Mutating an antibody Fv against a Bacteroidota acyl carrier protein

Target, acyl carrier protein from Bacteroidota: MEKQELIAKINEVLAEEFEVEIEDITPEANIKSTLMLDSLSLVDMVALIESEFGVKIKGTEVSSILTFEALYDFIYERLA

Starting Fv (chains H: and L:, each numbered sequentially; unprefixed residues are the target's): VH: QVQLVQSGAEVKKPGASVKVSCKASGYTFTDQYFHWVRQAPGQGLEYMGWIELGDGDTNYAQKFQGRVTMTRDTSISTVYMEVRRLRSDDTAVYYCATVVELEIVWGQGTLVTVSS VL: DIVMTQSPSSLSASVGDRVTITCRASQNVRHSLHWYQHEPGKAPKLLIYAASNLAGGVTSRFSGSGSGTDFTLTISTLQPEDFATYYCLQVSVLSRTFGGGTKVDIK

The two are predicted to dock like this:
Amino acid sequence: MEKQELIAKINEVLAEEFEVEIEDITPEANIKSTLMLDSLSLVDMVALIESEFGVKIKGTEVSSILTFEALYDFIYERLA
Amino acid sequence: QVQLVQSGAEVKKPGASVKVSCKASGYTFTDQYFHWVRQAPGQGLEYMGWIELGDGDTNYAQKFQGRVTMTRDTSISTVYMEVRRLRSDDTAVYYCATVVELEIVWGQGTLVTVSS
Amino acid sequence: DIVMTQSPSSLSASVGDRVTITCRASQNVRHSLHWYQHEPGKAPKLLIYAASNLAGGVTSRFSGSGSGTDFTLTISTLQPEDFATYYCLQVSVLSRTFGGGTKVDIK
Repeated sequence: MEKQELIAKINEVLAEEFEVEIEDITPEANIKSTLMLDSLSLVDMVALIESEFGVKIKGTEVSSILTFEALYDFIYERLA
Repeated sequence: QVQLVQSGAEVKKPGASVKVSCKASGYTFTDQYFHWVRQAPGQGLEYMGWIELGDGDTNYAQKFQGRVTMTRDTSISTVYMEVRRLRSDDTAVYYCATVVELEIVWGQGTLVTVSS
Repeated sequence: DIVMTQSPSSLSASVGDRVTITCRASQNVRHSLHWYQHEPGKAPKLLIYAASNLAGGVTSRFSGSGSGTDFTLTISTLQPEDFATYYCLQVSVLSRTFGGGTKVDIK
């Protein structure tokens, strides 16, 4: 799967699940503020990514995934 | 290892205030959320709200609006929860909690007893 | 606030039984529903996050299902240590709410 195709799918899945405008999901945007998550609900995004893409994000890894670009790269590297 | 250590038990009279502290040790995150939950004797768990340590932003459950104030002191990694105008039905164990690396960590609980 | 309605409020069951607890939300919470176990004198313990995901260190006897407004916690083979009260918690909106709890007595 091409990276741009993957990015489009990630954004669609996130926008639908967290009920946010897809236009607000940009590479540089902060994940928690954009999806209206706090540390208690961040695990819901992690669960969604594993369910939709088969990519597991460990607790030790999540602190470095602050922007959607970091999320795209993280998922892409593990699907390639 | 991250630990949350809460202040000790308190006995208060109706109409007074109580301020419970929750100190994080072994922990240095800047955008960390702290949640407060209570349980009155014989009652279920009740979510009270959260405070973000870094910027002091807060969100209170509707039941507690106007009576609860959460504050923090970032220099000692401590958050505070204050309940004003205490009533006997505020008698409860109060818990703080935070999430570290996707795992929830709880304080030991603070018993607040409100009696005449 | 989103009202979370649990049923039953209490139940008695024997060791080895399959136990089912339900939680209904007053509005769509999608998958943002967590299950907690709570024993008096202890901190609450997360069992299930995001409706169906088993928390770390939690025995596979526990499972969760559902989405939207209707959710189920299942204990496949009840054990003596499962004597506790169980709560659902919606984390869909920032003003979080617990269900009323289900007390499980082992008899």

All structures and binding effects here are computed predictions, not measurements.

Candidate 1. L:N28Q/L94F changes two residues in marginal contact: L:Asn28 grazes Glu19, and L:Leu94 grazes Met36 and Asp38. Assessed against the target, the variant shows a predicted loss in affinity, so the starting design remains the incumbent, the best so far. L:Phe94 packs on Met36, but L:Gln28 finds no steady partner, and L:Arg30 trades its hydrogen bond to the Glu17 backbone for one to that of Glu16. Either mutation could be responsible.

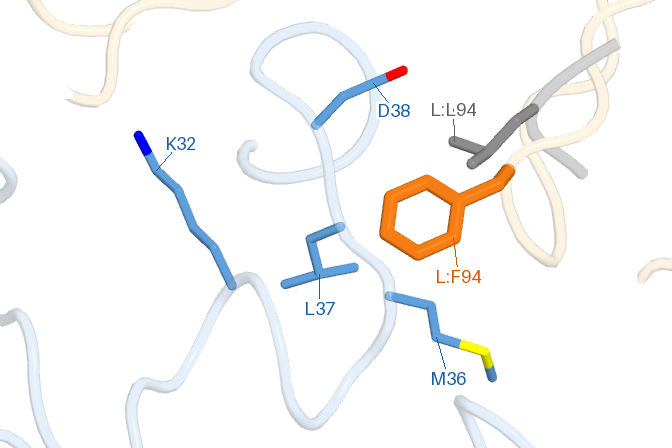
L:L94F near Lys32, Met36, Leu37 and Asp38, with the old side chain gray, the new one orange and target residues blue. Here and below, any dashes link polar atoms that lie close in one sampled model; the text follows the consensus of the predictions, so the two can differ.

Candidate 2. L:S32M/R96K replaces a serine that hydrogen-bonds to Asp44 and an arginine that pairs with Asp38 and hydrogen-bonds to Ser41. Predicted recognition of the target improves, and this variant becomes the incumbent. L:Met32 packs on Phe18, Ser41 and Asp44, while L:Lys96 keeps the salt bridge and touches Leu40. Added nonpolar contact plausibly outweighs the lost hydrogen bonds, though neither mutation can be credited alone.

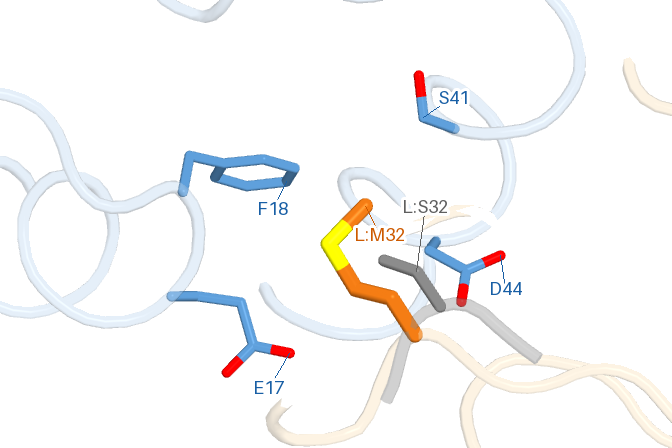
L:S32M near Glu17, Phe18, Ser41 and Asp44.

Candidate 3. H:F29W enlarges a CDR-H1 aromatic that has no steady contact with the target. Swapped into the incumbent, it leaves predicted binding about the same and is not kept. The tryptophan makes no lasting contact either, which probably explains the indifference.

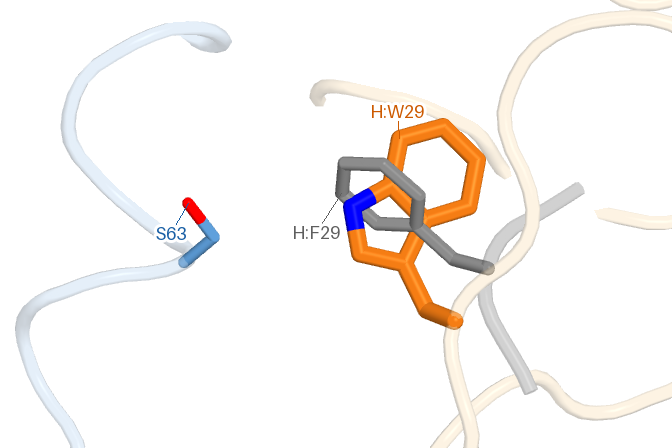
H:F29W shown with Ser63.

Candidate 4. L:Y49S removes a framework ring that packs on the helical residues Val43 and Ala47. Given this mutation, the model expects improved binding, making it the new incumbent. The serine only brushes those residues, but neighbors take over: L:His34 reaches Val43, and L:Ala50 and L:Asn53 reach Ala47. The helix may settle differently here, although losses elsewhere, including the hydrogen bond from L:His34 to Asp44, leave the gain only partly explained.

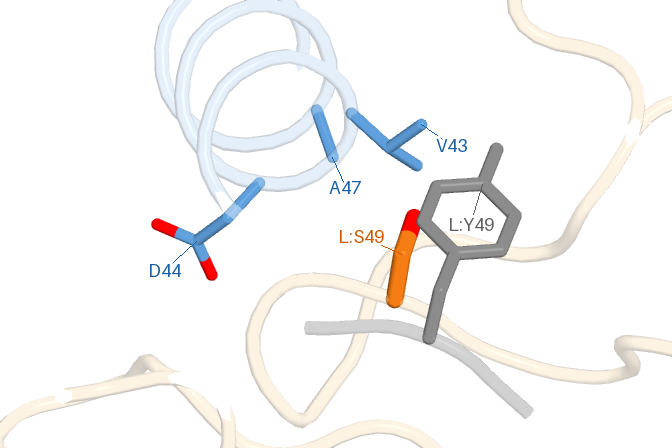
L:Y49S near Val43, Asp44 and Ala47.

Candidate 5. L:S49Y/K96H restores the tyrosine in place of that lightly touching serine and replaces the CDR-L3 lysine that contacts Asp38 and Leu40. Computed against the incumbent, the outcome is positive for binding, and both mutations are carried forward. L:Tyr49 again covers Val43 and Ala47, and L:His96 hydrogen-bonds to Asp38. H:Trp50 now bonds to Asp38 too, H:Ile104 packs on Leu40, and L:His34 regains Asp44. This design differs from the already surpassed candidate 2 only at L:96, so histidine is favored over lysine there, perhaps because its compact ring lets neighbors close in.

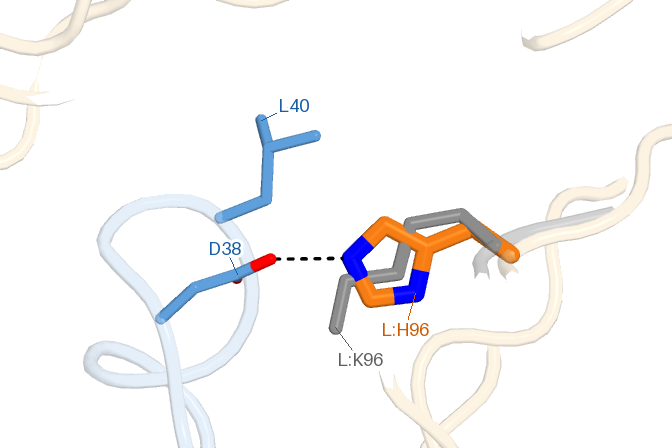
L:K96H near Asp38 and Leu40, with the old binder laid onto the new pose.

Candidate 6. H:L102Q/L:H96K alters the CDR-H3 leucine lying against Leu42, Val43, Val46, Gly59 and Val62, along with the histidine bonded to Asp38. Carrying both, the binder is predicted to be severely impaired, and the incumbent stays. H:Gln102 loses Leu42 and Val46, while L:Lys96 recovers the salt bridge but H:Trp50 loses its bond to Asp38. Lysine is already the less favored residue at L:96, and a polar amide on a hydrophobic patch probably adds to the cost.

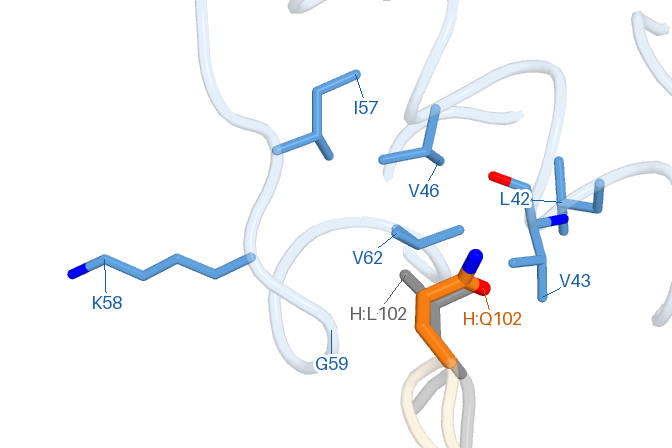
H:L102Q near Leu42, Val43, Val46, Gly59 and Val62.

Candidate 7. L:Y49M puts a flexible side chain in place of the ring on Val43 and Ala47. The variant shows a computed loss in affinity and is dropped. Methionine holds Val43 but leaves Ala47 to L:Asn53, and packing is lost between H:Leu102 and Leu42 and between L:Met32 and Asp44. Since serine did well beside L:Lys96, side-chain size alone cannot explain this position; the effect on neighbors may matter more.

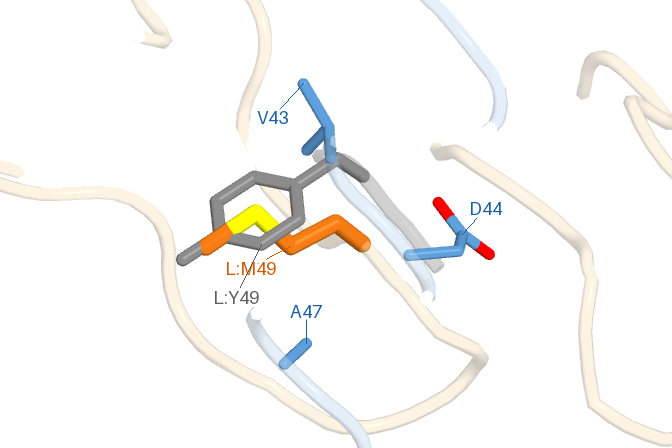
L:Y49M near Val43, Asp44 and Ala47.

Candidate 8. L:H34L/L94Q replaces a histidine that hydrogen-bonds to Asp44 and a leucine that now packs on Asp38. Modelled recognition is far poorer than in the incumbent, which is retained. L:Gln94 bonds to the Met36 backbone, but L:Leu34 has no steady target contact. Depriving the Asp44 carboxylate of a partner is a plausible cause, though the change beside Asp38 may contribute.

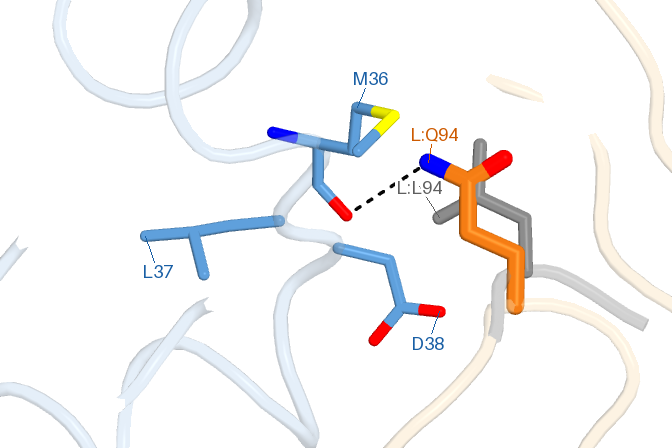
L:L94Q near Met36, Leu37 and Asp38.

Candidate 9. L:A50V/V91D changes an alanine packed on Asp44 and a valine packed on Ser41. Introduced into the incumbent, the pair sharply impairs predicted binding and is discarded. L:Val50 extends to Ala47, but L:Asp91 brings a negative charge close to Asp44, and H:Ile104 loses Leu40. Repulsion between the carboxylates is the likeliest explanation, although the larger L:Val50 is not tested separately.

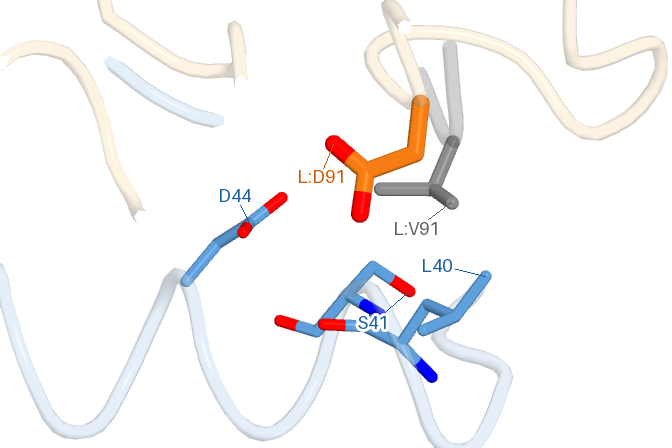
L:V91D near Leu40, Ser41 and Asp44.

Candidate 10. L:R30P removes a CDR-L1 arginine that packs on Glu17 and Glu19, bonds to the Glu17 backbone and forms a salt bridge with Glu19. The model expects essentially unaltered binding, so the incumbent stands. Proline still packs on both glutamates, and L:Asn28 picks up a hydrogen bond to Glu19. The salt bridge appears dispensable, perhaps because this neighbor compensates.

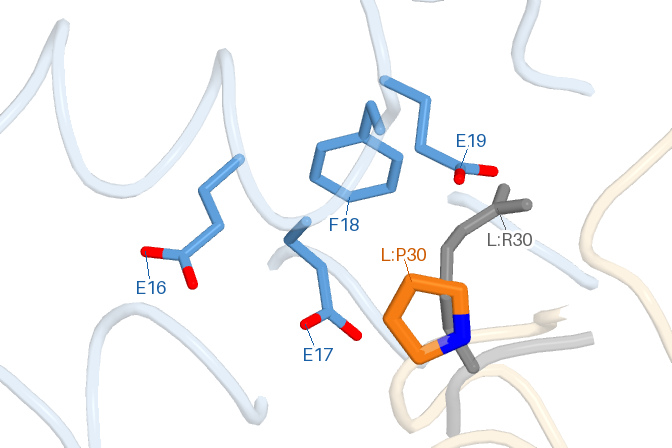
L:R30P near Glu16, Glu17, Phe18 and Glu19.

Candidate 11. H:L102F substitutes an aromatic for the leucine on the patch formed by Leu42, Val43, Val46, Gly59 and Val62. The computed outcome is roughly flat for binding, and leucine stays. Phenylalanine gives up Leu42, adds Lys58 and keeps the rest. The patch seems to accept either hydrophobic shape without rewarding extra bulk.

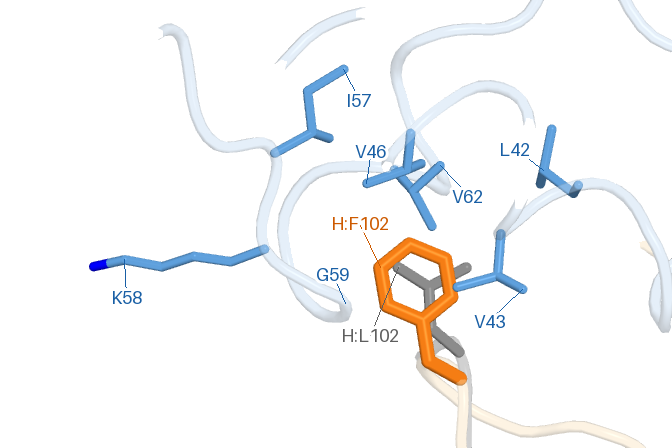
H:L102F near Leu42, Val43, Val46, Lys58, Gly59 and Val62.

Candidate 12. H:I104S shortens the CDR-H3 isoleucine that packs on Leu40. With serine there, the binder is predicted to be weaker than the incumbent and is set aside. H:Ser104 has no steady target contact, and L:His34 shifts its hydrogen bond from Asp44 to the Leu40 backbone. The isoleucine probably both covers Leu40 and supports the arrangement around Asp44.

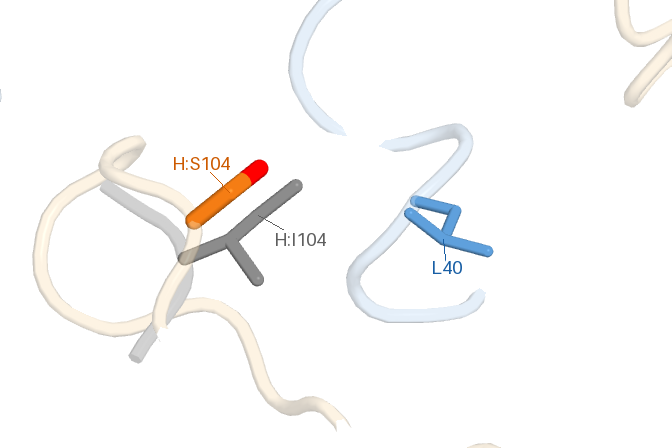
H:I104S near Leu40.

Candidate 13. L:L33F enlarges a CDR-L1 residue that only skims Asp44. The variant shows no appreciable change in predicted affinity and is not adopted. L:Phe33 hydrogen-bonds to Asp44 through its own backbone, which requires no aromatic ring. Small packing gains nearby may be offset by H:Leu102 losing Leu42.

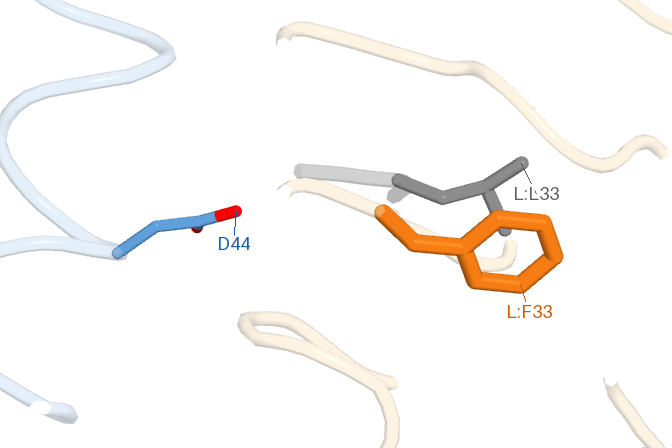
L:L33F near Asp44.

Candidate 14. L:H96R returns the original arginine in place of the histidine bonded to Asp38. Predicted recognition is much poorer than in the incumbent, so histidine remains. Arginine forms a salt bridge with Asp38, yet H:Trp50 loses its hydrogen bond to that residue and L:Leu94 its packing on it. As with lysine, a long cation seems to disturb the surrounding contacts more than its charge repays.

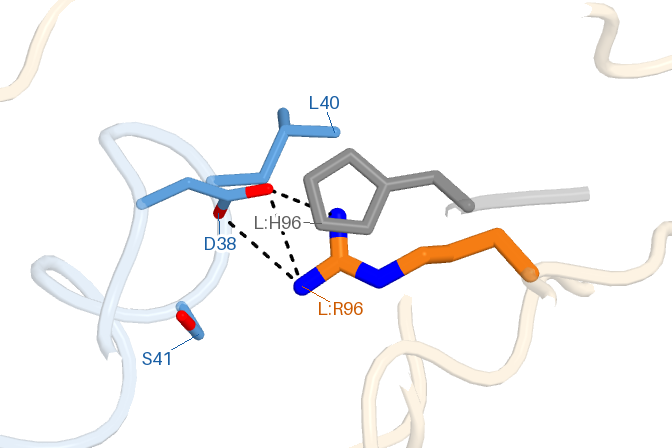
L:H96R near Asp38, Leu40 and Ser41.

Candidate 15. H:H35Y/L102D replaces a histidine that bonds to Ser39 and packs on Leu40, together with the leucine on the hydrophobic patch. Placed in the incumbent, these mutations weaken modelled binding and are rejected. H:Tyr35 packs along Asp38, Ser39 and Leu40, bonding to Asp38 and to the backbone of the other two. H:Asp102, however, retains only a glancing contact with Gly59. Uncovering the patch probably outweighs any benefit from the tyrosine, whose own effect remains unknown.

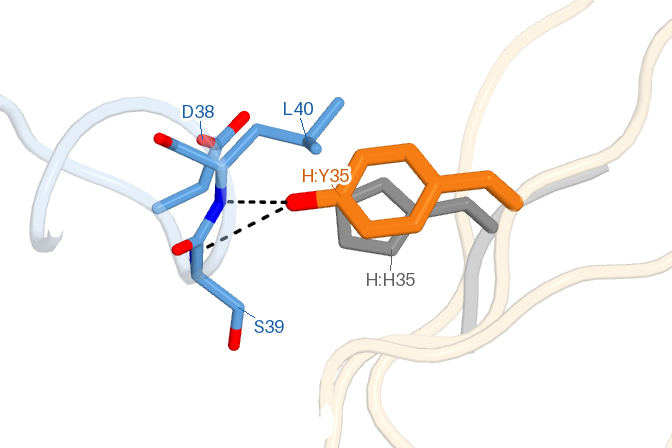
H:H35Y near Asp38, Ser39 and Leu40.

Candidate 16. H:D31E/L:V91T lengthens an aspartate paired with Lys32 and adds a hydroxyl where valine packs on Ser41. The model expects diminished binding, and the incumbent is unchanged. L:Thr91 keeps Ser41 and bonds to Asp44, but H:Glu31 loses the salt bridge and merely grazes Asn30, while L:Ala50 loses its packing on Asp44. The broken ion pair may be the cost, or L:91 may prefer a nonpolar residue.

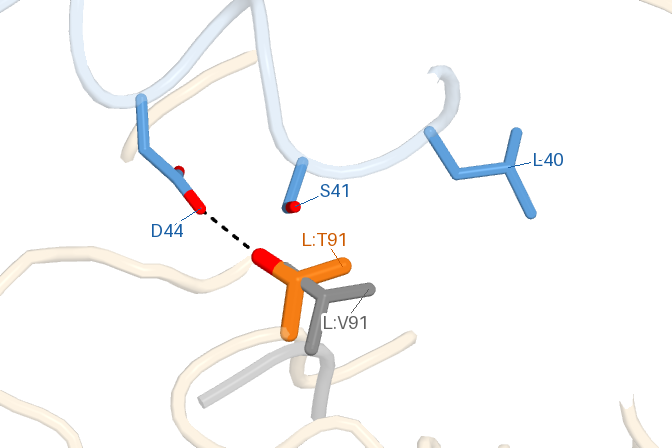
L:V91T near Leu40, Ser41 and Asp44.

Candidate 17. L:L33I/H96F changes the leucine skimming Asp44 and the histidine bonded to Asp38. The computed outcome is strongly negative for binding, and neither mutation is kept. The model cannot place this variant reliably, so its contacts offer no explanation. Phenylalanine cannot hydrogen-bond to Asp38, which makes it a suspect, but L:Ile33 is not ruled out.

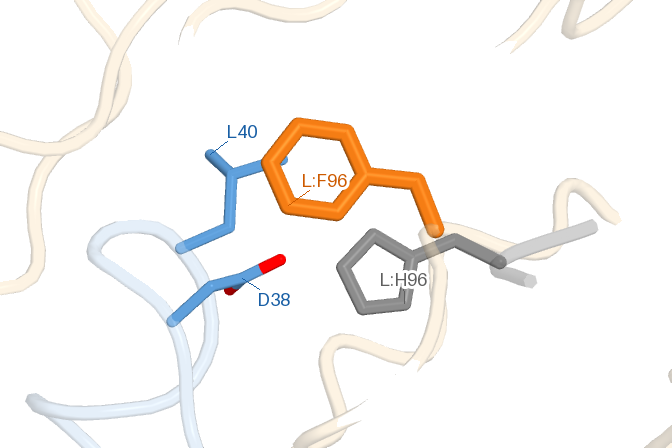
L:H96F near Asp38 and Leu40, with the variant laid onto the earlier design's pose.

The best design overall is candidate 5, which differs from the start by L:S32M/R96H. It is predicted to bind far better than the starting Fv, with a confidently modelled interface.

Final sequence: VH: QVQLVQSGAEVKKPGASVKVSCKASGYTFTDQYFHWVRQAPGQGLEYMGWIELGDGDTNYAQKFQGRVTMTRDTSISTVYMEVRRLRSDDTAVYYCATVVELEIVWGQGTLVTVSS VL: DIVMTQSPSSLSASVGDRVTITCRASQNVRHMLHWYQHEPGKAPKLLIYAASNLAGGVTSRFSGSGSGTDFTLTISTLQPEDFATYYCLQVSVLSHTFGGGTKVDIK

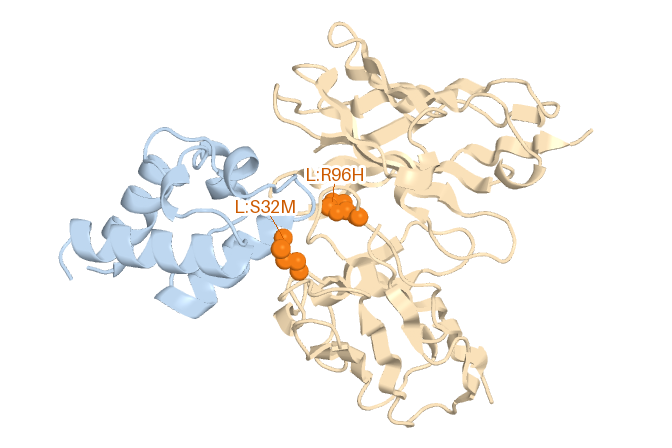
The final complex, with the target pale blue, the binder pale orange and the side chains that differ from the start as orange spheres.

The predictions favor a binder that meets this target's central aspartates with compact hydrogen-bonding groups. The clearest preference is histidine at L:96, sharing Asp38 with H:Trp50; lysine and arginine fare worse despite their salt bridges. Asp44 appears to want a partner such as L:His34, with no negative charge nearby at L:91.

Around these polar contacts, the predictions favor hydrophobic cover: leucine or phenylalanine at H:102 for the patch around Val43, Val46 and Val62, and isoleucine rather than serine at H:104 for Leu40. L:Met32 against Phi18's ring and H:Asp31 opposite Lys32 are worth retaining, though the evidence comes from paired mutations. At L:49, tyrosine beats methionine beside L:His96, where serine remains untested. H:29, L:30 and L:33 tolerate the single substitutions tried, without predicted gain. The changes to avoid are those that put polar groups on the hydrophobic patch, uncover Leu40 or strip either aspartate of its hydrogen bonds.